The target is a bacterial ArdC family protein.

Target sequence: NYSFRNTVLIAMQNPDASLVAGFYAWKNNFERNVMKGQKGIKIIAPSPYKIKQERQKIDPHTQKPVIGKDGKPVTEEKEVSIPAYKVVSVFDVSQTEG

Starting nanobody, with both chains numbered sequentially: EVQLVESGGGLVQPGGSLRLSCAASGVTFGTYTVGWFRQAPGKGREFVATHLTAGGKSRTNYADSVKGRFTISRDNAGNSVYLQMNSLRAEDTAVYYCLFGRFFIAYYSPANLYWGQGTQVTVSS

In silico complex, binder last:
């Protein structure tokens, strides 16, 4: 579980943490700023990205590939979302000031 | 839907005490942080206290301005949060808001945070 694993990661890095949010979330949701010099708590966050893939164009009526005048299948570009993750920094309320 | 209702505010003389309560409904039990923020006229929202119980351990954080004077607590059987405020000062005058939120607020999903409507605390002679 992504949420559970991040909870463990936070507790290991700051065992006193009680309310944790990202750098911009503190400003945007709480009107608070992370203090200078504070060490971020590292967690793993989803970071999916999109790529374009060519695939055969399918006629919605026949459910068969669309064939061009040259007798070859017509292709089209489709966006596909690829799962990925990145390490991000988050901060406890004790690391912020308002 | 989640609802938070604060109570216990009022007018009190410096040095006095008040106990704020916050009743929550519509929330599913889990690892939730409870807390208090306050806002004085013309100022931004100020952190007061947070409390989290997870894995049988309690974690609390207090703003430096209230340490030793304020105590946050939670009713183990219910959906209630309390703030005991002792040795009150004029600077404590504010609207106090209770908070229920997930321990970790996802960077891209601020919707895991709930605020009450607020209760006025006025400390004046």
């Amino acid at each position: 579980n992504y949420s559970f694993r991040n909870t463990v990661l936070i507790a290991m890095q700051n065992p006193d943490a009680s309310l944790v949010a990202g750098f911009y979330a503190w400003k945007n949701n709480f009107e608070r700023n992370v203090m200078k010099g504070q060490k971020g708590i590292k967690i793993i966050a989803p970071s999916p990205y999109k790529i374009k893939q060519e695939r055969q164009k399918i006629d919605p009526h026949t459910q068969k590939p669309v064939i061009g005048k040259d007798g070859k299948p017509v292709t089209e570009e489709k966006e596909v979302s690829i799962p990925a993750y990145k390490v991000v920094s988050v901060f406890d309320v004790s690391q912020t000031e308002g | 839907e989640v609802q938070l209702v604060e109570s216990g505010g009022g007018l009190v003389q410096p040095g006095g005490s008040l106990r704020l309560s916050c009743a929550a409904s519509g929330v599913t039990f889990g690892t939730y942080t409870v807390g208090w923020f306050r806002q004085a006229p013309g100022k931004g929202r100020e952190f007061v206290a947070t409390h989290l119980t997870a894995g049988g351990k309690s974690r609390t954080n207090y703003a430096d301005s209230v340490k030793g004077r304020f105590t946050i607590s939670r009713d183990n059987a219910g959906n209630s949060v309390y703030l005991q405020m002792n040795s009150l000062r004029a600077e404590d005058t504010a609207v106090y808001y209770c908070l229920f939120g997930r321990f970790f607020i996802a960077y891209y999903s601020p919707a895991n945070l709930y605020w009450g409507q607020g209760t006025q605390v006025t400390v004046s002679s």

All structures and binding effects here are computed, not measured.

## Candidate 1

Does R59->W + I105->Y + P110->Y exceed, retain or fall short of the predicted binding of the parent, the best design so far?

Result: It falls short. In the parent, CDR2's R59 hydrogen-bonds to the backbone of target P15 and A17, while CDR3's I105 pairs backbones with target V20. P110, also in CDR3, only grazes target N29. The candidate has no reliable pose, so the cause is unclear.

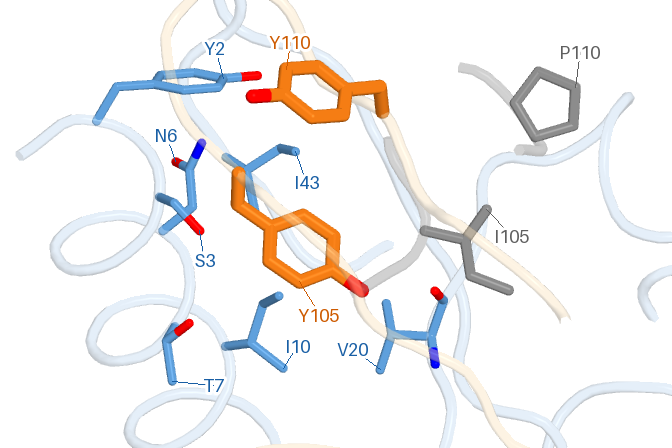
I105->Y and P110->Y overlaid on the parent's pose near target T7, I10 and V20, with old side chains gray, new ones orange and target residues blue. In every panel, a dashed line is a polar contact in that particular model; the text counts only contacts that most of the models share.

## Candidate 2

Does T33->I + R102->S + P110->R strengthen the predicted hold on the target?

Result: No, it weakens greatly. CDR1's T33 hydrogen-bonds to the backbone of target S18, which isoleucine's side chain cannot do. CDR3's R102 and P110 have only marginal contacts to lose. That suggests T33 matters, but no dependable pose emerges to confirm it.

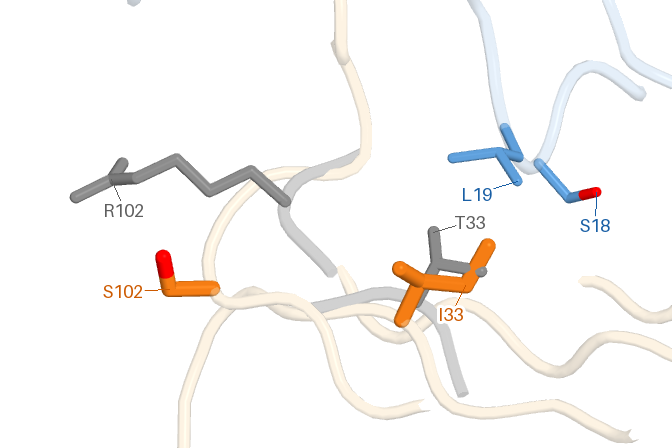
T33->I and R102->S near target S18 and L19.

## Candidate 3

After T50->N + R59->Y + L99->F, does predicted binding go down?

Result: Yes, sharply. In the parent, CDR2's T50 hydrogen-bonds to target S18 and rests against target L19, which CDR3's L99 brushes. These changes and R59->Y all alter residues facing one target loop, and the candidate cannot be placed confidently.

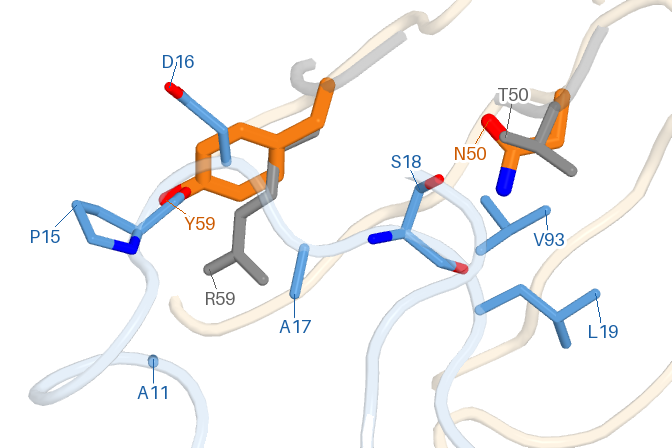
R59->Y and T50->N overlaid on the parent's pose beside target P15 through L19.

## Candidate 4

Does T31->I + G55->F + F104->L cost anything in predicted binding?

Result: No, it gains, and this becomes the parent. G55 in CDR2 had no steady contact, whereas F55 covers the target helix at F4, T7 and V8. CDR3's L104 keeps phenylalanine's contacts with target I10, V20, I43 and V90 and adds N6. CDR1's I31 just reaches target T7. Burying more helix surface plausibly helps, though no mutation is tested alone.

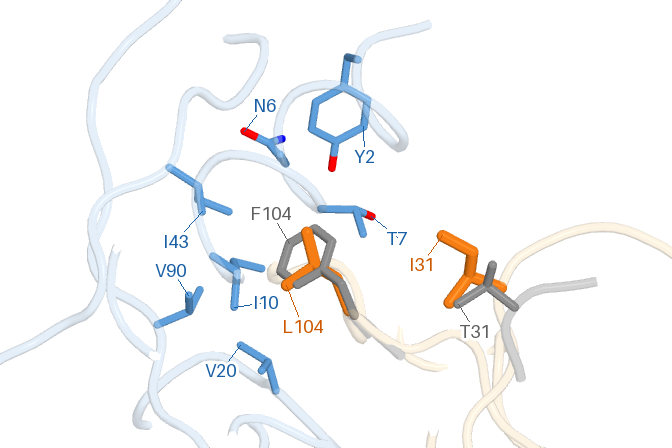
F104->L and T31->I near target T7, I10, V20, I43 and V90.

## Candidate 5

Is F55->V + R59->L + L113->M enhancing, neutral or detrimental for predicted affinity?

Result: Strongly detrimental. Valine may be too short for the helix patch that F55 covers, and leucine cannot make R59's hydrogen bond to target P15. CDR3's L113 had rested on target F30. Without a trustworthy pose, these effects cannot be separated.

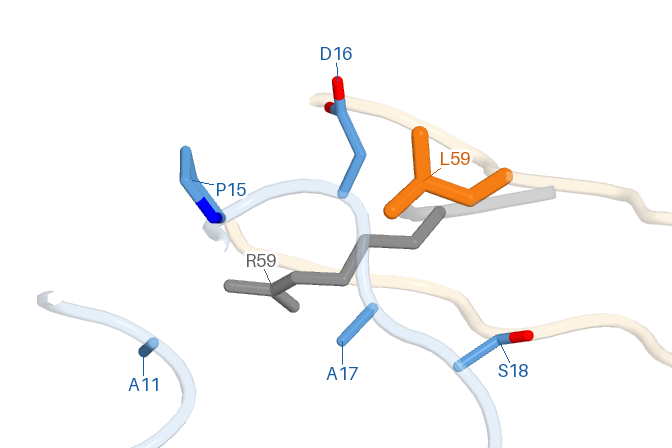
R59->L beside target P15 through S18.

## Candidate 6

Which label fits the prediction for F103->R + L104->I + P110->G: beneficial, detrimental or neutral?

Result: Detrimental. CDR3's F103 lay against target T7, I10, A17, S18 and V20 and paired backbones with V20. R103 holds none of this, probably because a charged group suits that largely nonpolar site poorly. I104 keeps only target I10 and V20, and position 110 makes no steady contact either way.

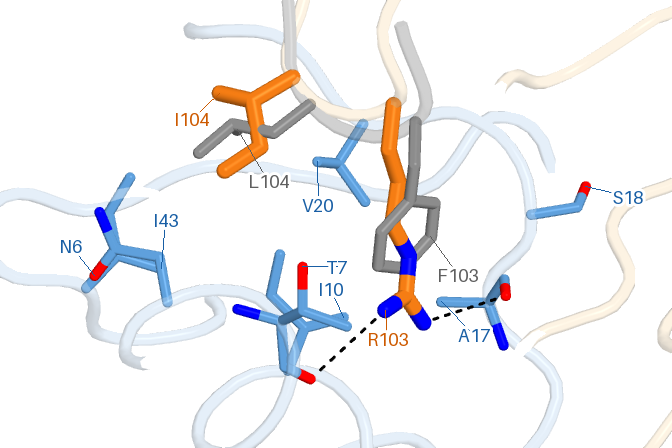
L104->I and F103->R near target T7, I10, V20 and I43.

## Candidate 7

How does R59->I + F103->L compare with the parent in predicted binding?

Result: It is about level. L103 loses target T7 but keeps the other contacts and the backbone pairing, so an aromatic ring appears dispensable. I59 gives up the hydrogen bond to target P15 yet still lies against D16. The parent stays.

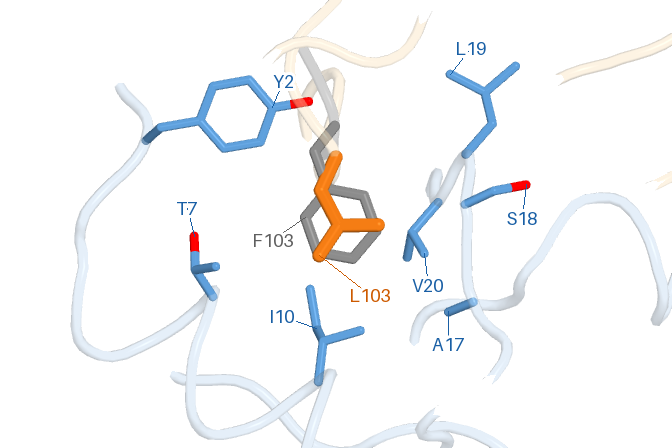
F103->L near target I10, A17, S18 and V20.

## Candidate 8

Does F55->L + L113->Q tighten predicted binding?

Result: No, it stays roughly where it was, and neither mutation is kept. L55 still covers target F4, T7 and V8, and Q113 still meets target F30. Leucine seems large enough for the helix patch, and position 113 tolerates a polar group.

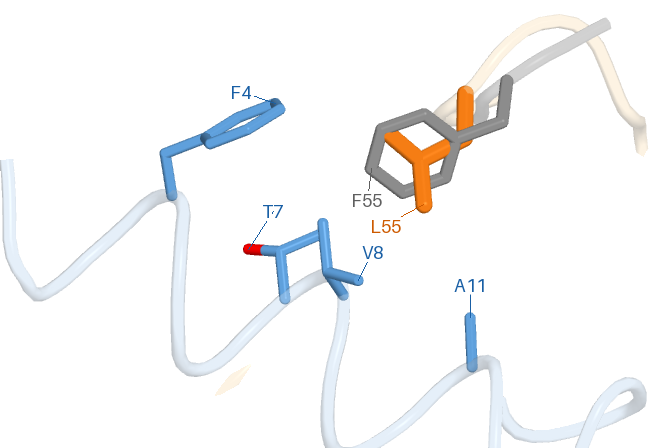
F55->L against target F4, T7, V8 and A11.

## Candidate 9

Does predicted binding drop with R59->K + L99->F + F103->G?

Result: Yes, steeply. Lacking a side chain, G103 loses all steady contact. K59 keeps target D16 but not the bond to P15, while F99 presses on target L19. The pose shifts and I105 loses its pairing with target V20, suggesting that position 103 helps seat CDR3.

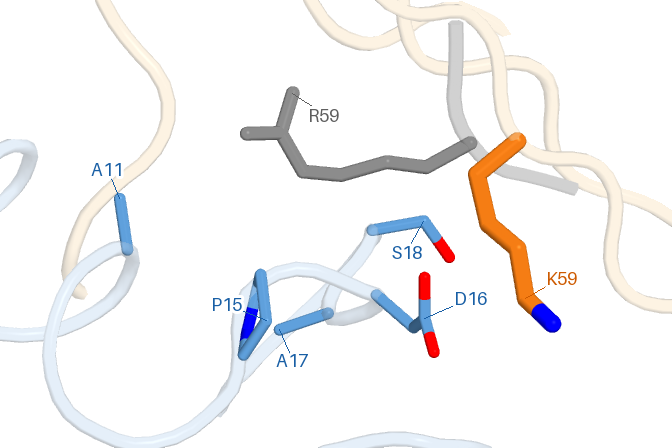
R59->K beside target P15 through S18.

## Candidate 10

Is there a predicted binding penalty for G30->S + I105->V?

Result: No, binding holds, and the parent is unchanged. CDR1's position 30 has no steady contact before or after. V105 preserves the backbone pairing with target V20 and touches F30 instead of A21, so a similar branched hydrophobic residue appears sufficient.

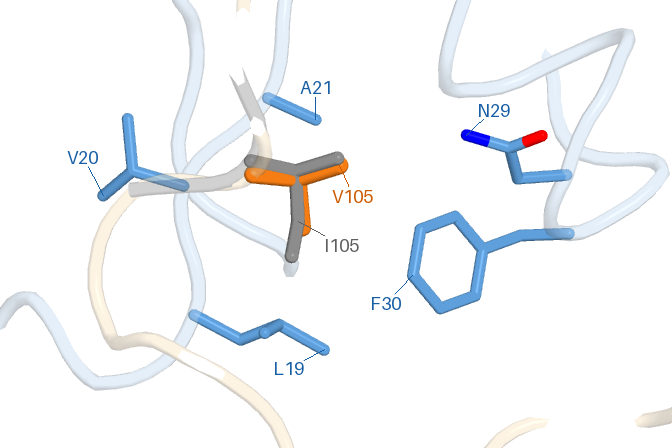
I105->V near target V20, A21 and F30.

## Candidate 11

Classify the predicted effect of L104->V + P110->I: enhancing, neutral or detrimental?

Result: Neutral, so the parent stays. The shorter V104 retains target I10 and V20 but loses N6, I43 and V90. I110 gains a contact with target N29 and the binder's Y107 reaches target V88, which may compensate.

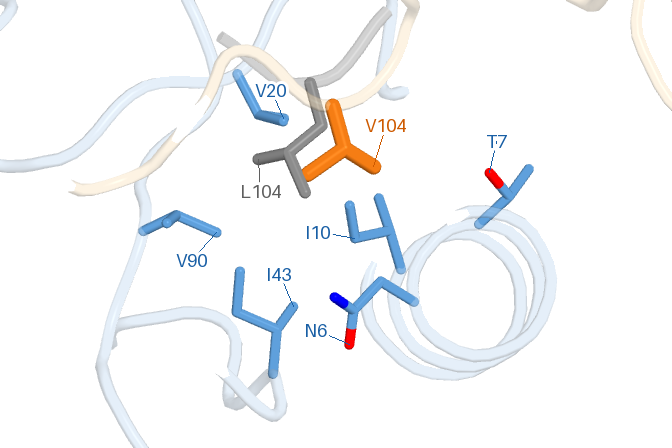
L104->V near target I10, V20, I43 and V90.

## Candidate 12

Is V34->M + L52->A + P110->G predicted to be beneficial, detrimental or neutral?

Result: Beneficial, and all three are carried forward. Positions 34, in CDR1, and 110 make no steady contact before or after. In CDR2, A52 touches target S18 as leucine did. Elsewhere, R59 gains target S18 and framework N61 hydrogen-bonds to target D92. A smaller residue 52 may let the target loop settle closer, but the mutated residues' own contacts do not explain the gain.

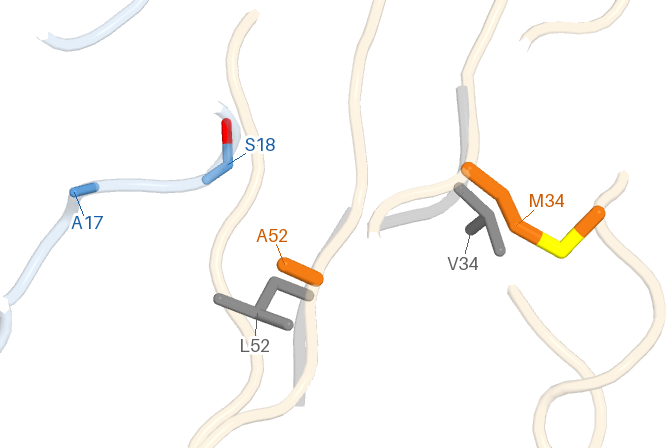
L52->A and V34->M with target A17 and S18.

## Candidate 13

Does K57->Y + F103->Y + I105->K beat, match or trail the parent in predicted binding?

Result: It trails. Y103 keeps only target T7, while K105 loses target L19 and A21. Both backbone pairings with target V20 disappear. A hydroxyl and a charge probably fit these nonpolar contacts badly. CDR2's position 57 only skims the target with either residue.

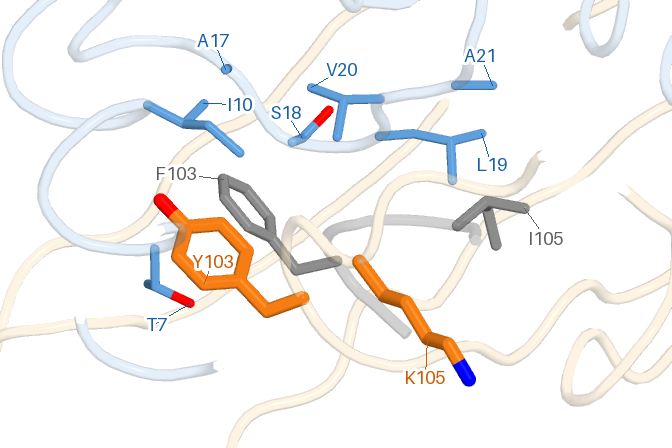
F103->Y and I105->K near target T7, L19, V20 and A21.

## Candidate 14

Does R59->Y + Y107->G + S109->N strengthen predicted binding?

Result: No, it becomes much weaker. Y59 touches target P15 and D16 but loses the hydrogen bond and the contacts with A17 and S18. In CDR3, G107 lacks the ring that lay on target G22, and N109 only brushes the target. The pose moves, taking F103 off target T7 and I10. Since R59->I was tolerated, the lost bond alone is an unlikely explanation.

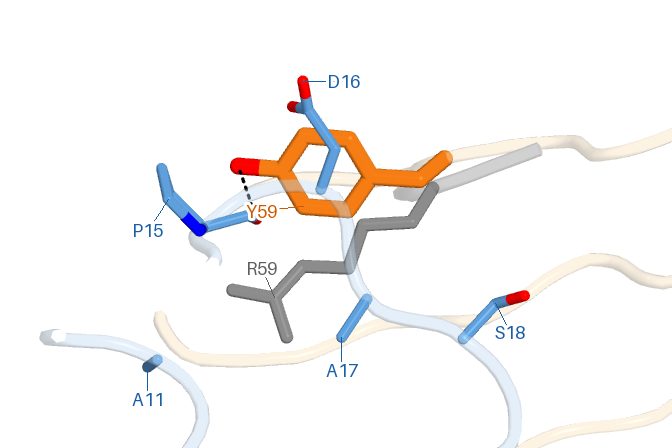
R59->Y beside target P15 through S18.

## Candidate 15

Does L99->F + L104->I lower predicted binding?

Result: Yes, it does. F99 trades target F30 for L19, and framework W115 also loses F30. I104 touches target N6 and I10 but leaves V20, I43 and V90. Valine at 104 was tolerated with a different partner, so branching alone is a doubtful cause, and the bulkier F99 may contribute.

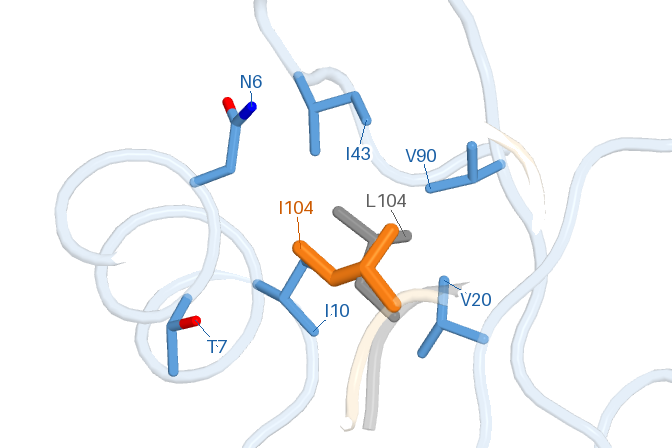
L104->I near target I10, V20, I43 and V90.

## Candidate 16

Does T33->D + I105->A give up any predicted binding?

Result: Yes, binding is reduced. D33 loses threonine's hydrogen bond to target S18 and its contact with L19, where a charge is probably unwelcome. A105 leaves target L19, V20 and A21, merely grazing S3 and T7. F103 also slips off target T7, I10 and A17, consistent with a loosened CDR3.

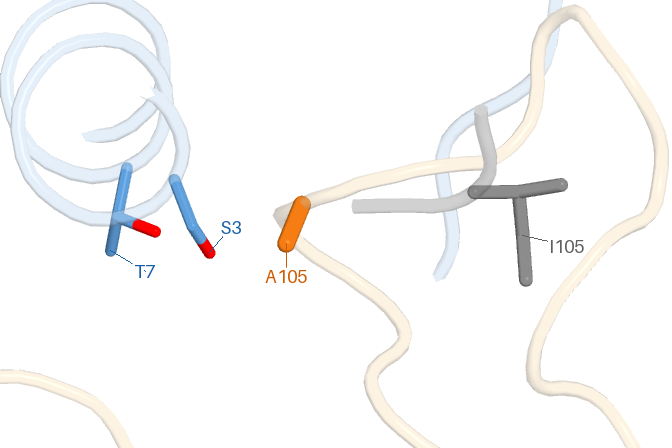
I105->A near target S3 and T7, with the old binder overlaid on the new pose.

## Candidate 17

For predicted affinity, is T50->N + S109->G enhancing, neutral or detrimental?

Result: Severely detrimental. N50 still hydrogen-bonds to target S18 but no longer packs against L19. The pose shifts and N61 loses target D92. Both candidates carrying T50->N fare very poorly, hinting that threonine's compact shape and methyl group matter. However, G109, which now skims target Y2 and S3, may also loosen CDR3.

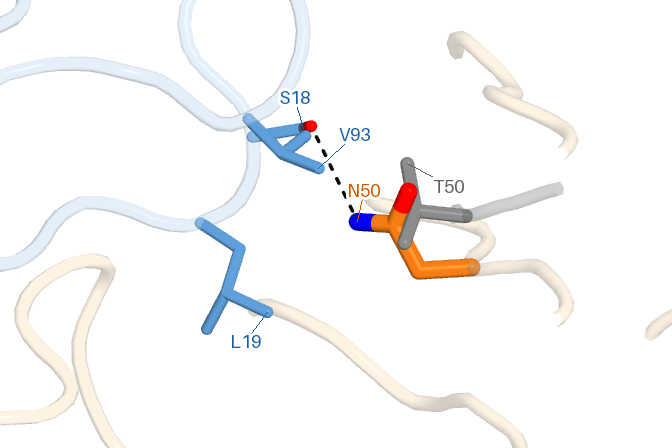
T50->N near target S18, L19 and V93.

## Candidate 18

Choose a label for the predicted effect of A54->V + R102->G: beneficial, detrimental or neutral?

Result: Beneficial, and both are kept. In CDR2, V54 lightly touches target T7 and A11, where alanine had no steady contact. G102 grazes target L19 as arginine did. R59 regains its hydrogen bond to target A17, and F103 again packs against target V20. The gain may therefore come from better seating of neighboring residues.

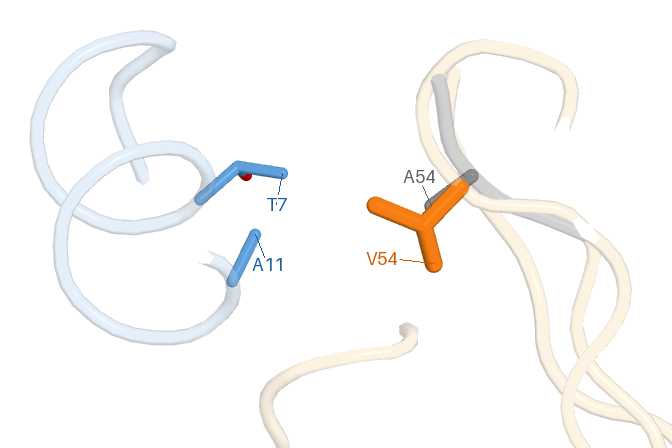
A54->V near target T7 and A11.

## The final design

Candidate 18 is the best overall, with a confidently modelled interface and far better predicted binding than the start. It carries T31->I + V34->M + L52->A + A54->V + G55->F + R102->G + F104->L + P110->G.

Final sequence: EVQLVESGGGLVQPGGSLRLSCAASGVTFGIYTMGWFRQAPGKGREFVATHATVFGKSRTNYADSVKGRFTISRDNAGNSVYLQMNSLRAEDTAVYYCLFGGFLIAYYSGANLYWGQGTQVTVSS

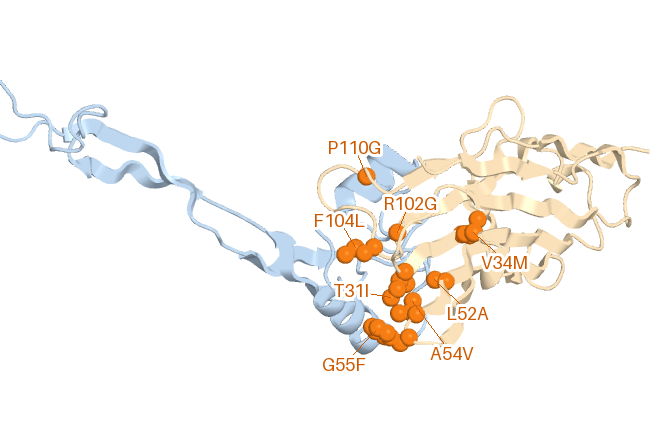
The final complex, with the target pale blue, the binder pale orange and side chains that differ from the start as orange spheres.

## What this target wants

The predictions favor a hydrophobic CDR3 paired with the backbone of target V20, with phenylalanine or leucine at binder position 103 and isoleucine or valine at 105. Leucine at 104 reaches from target I10 to I43 and V90. Phenylalanine or leucine at 55 covers the target helix at F4, T7 and V8.

Along the target loop from P15 to L19, the predictions favor hydrogen bonds from the binder's T33, T50 and N61, with a small residue at 52. Arginine at 59 adds bonds to the target's backbone, though isoleucine is tolerated. The binder's F37, L99, L113 and W115 surround target F30.

Changes to avoid, all judged in combination, are charged or very small residues and tyrosine at 103 or 105, replacements for T33 or T50, phenylalanine at 99, isoleucine at 104 and large aromatics at 59.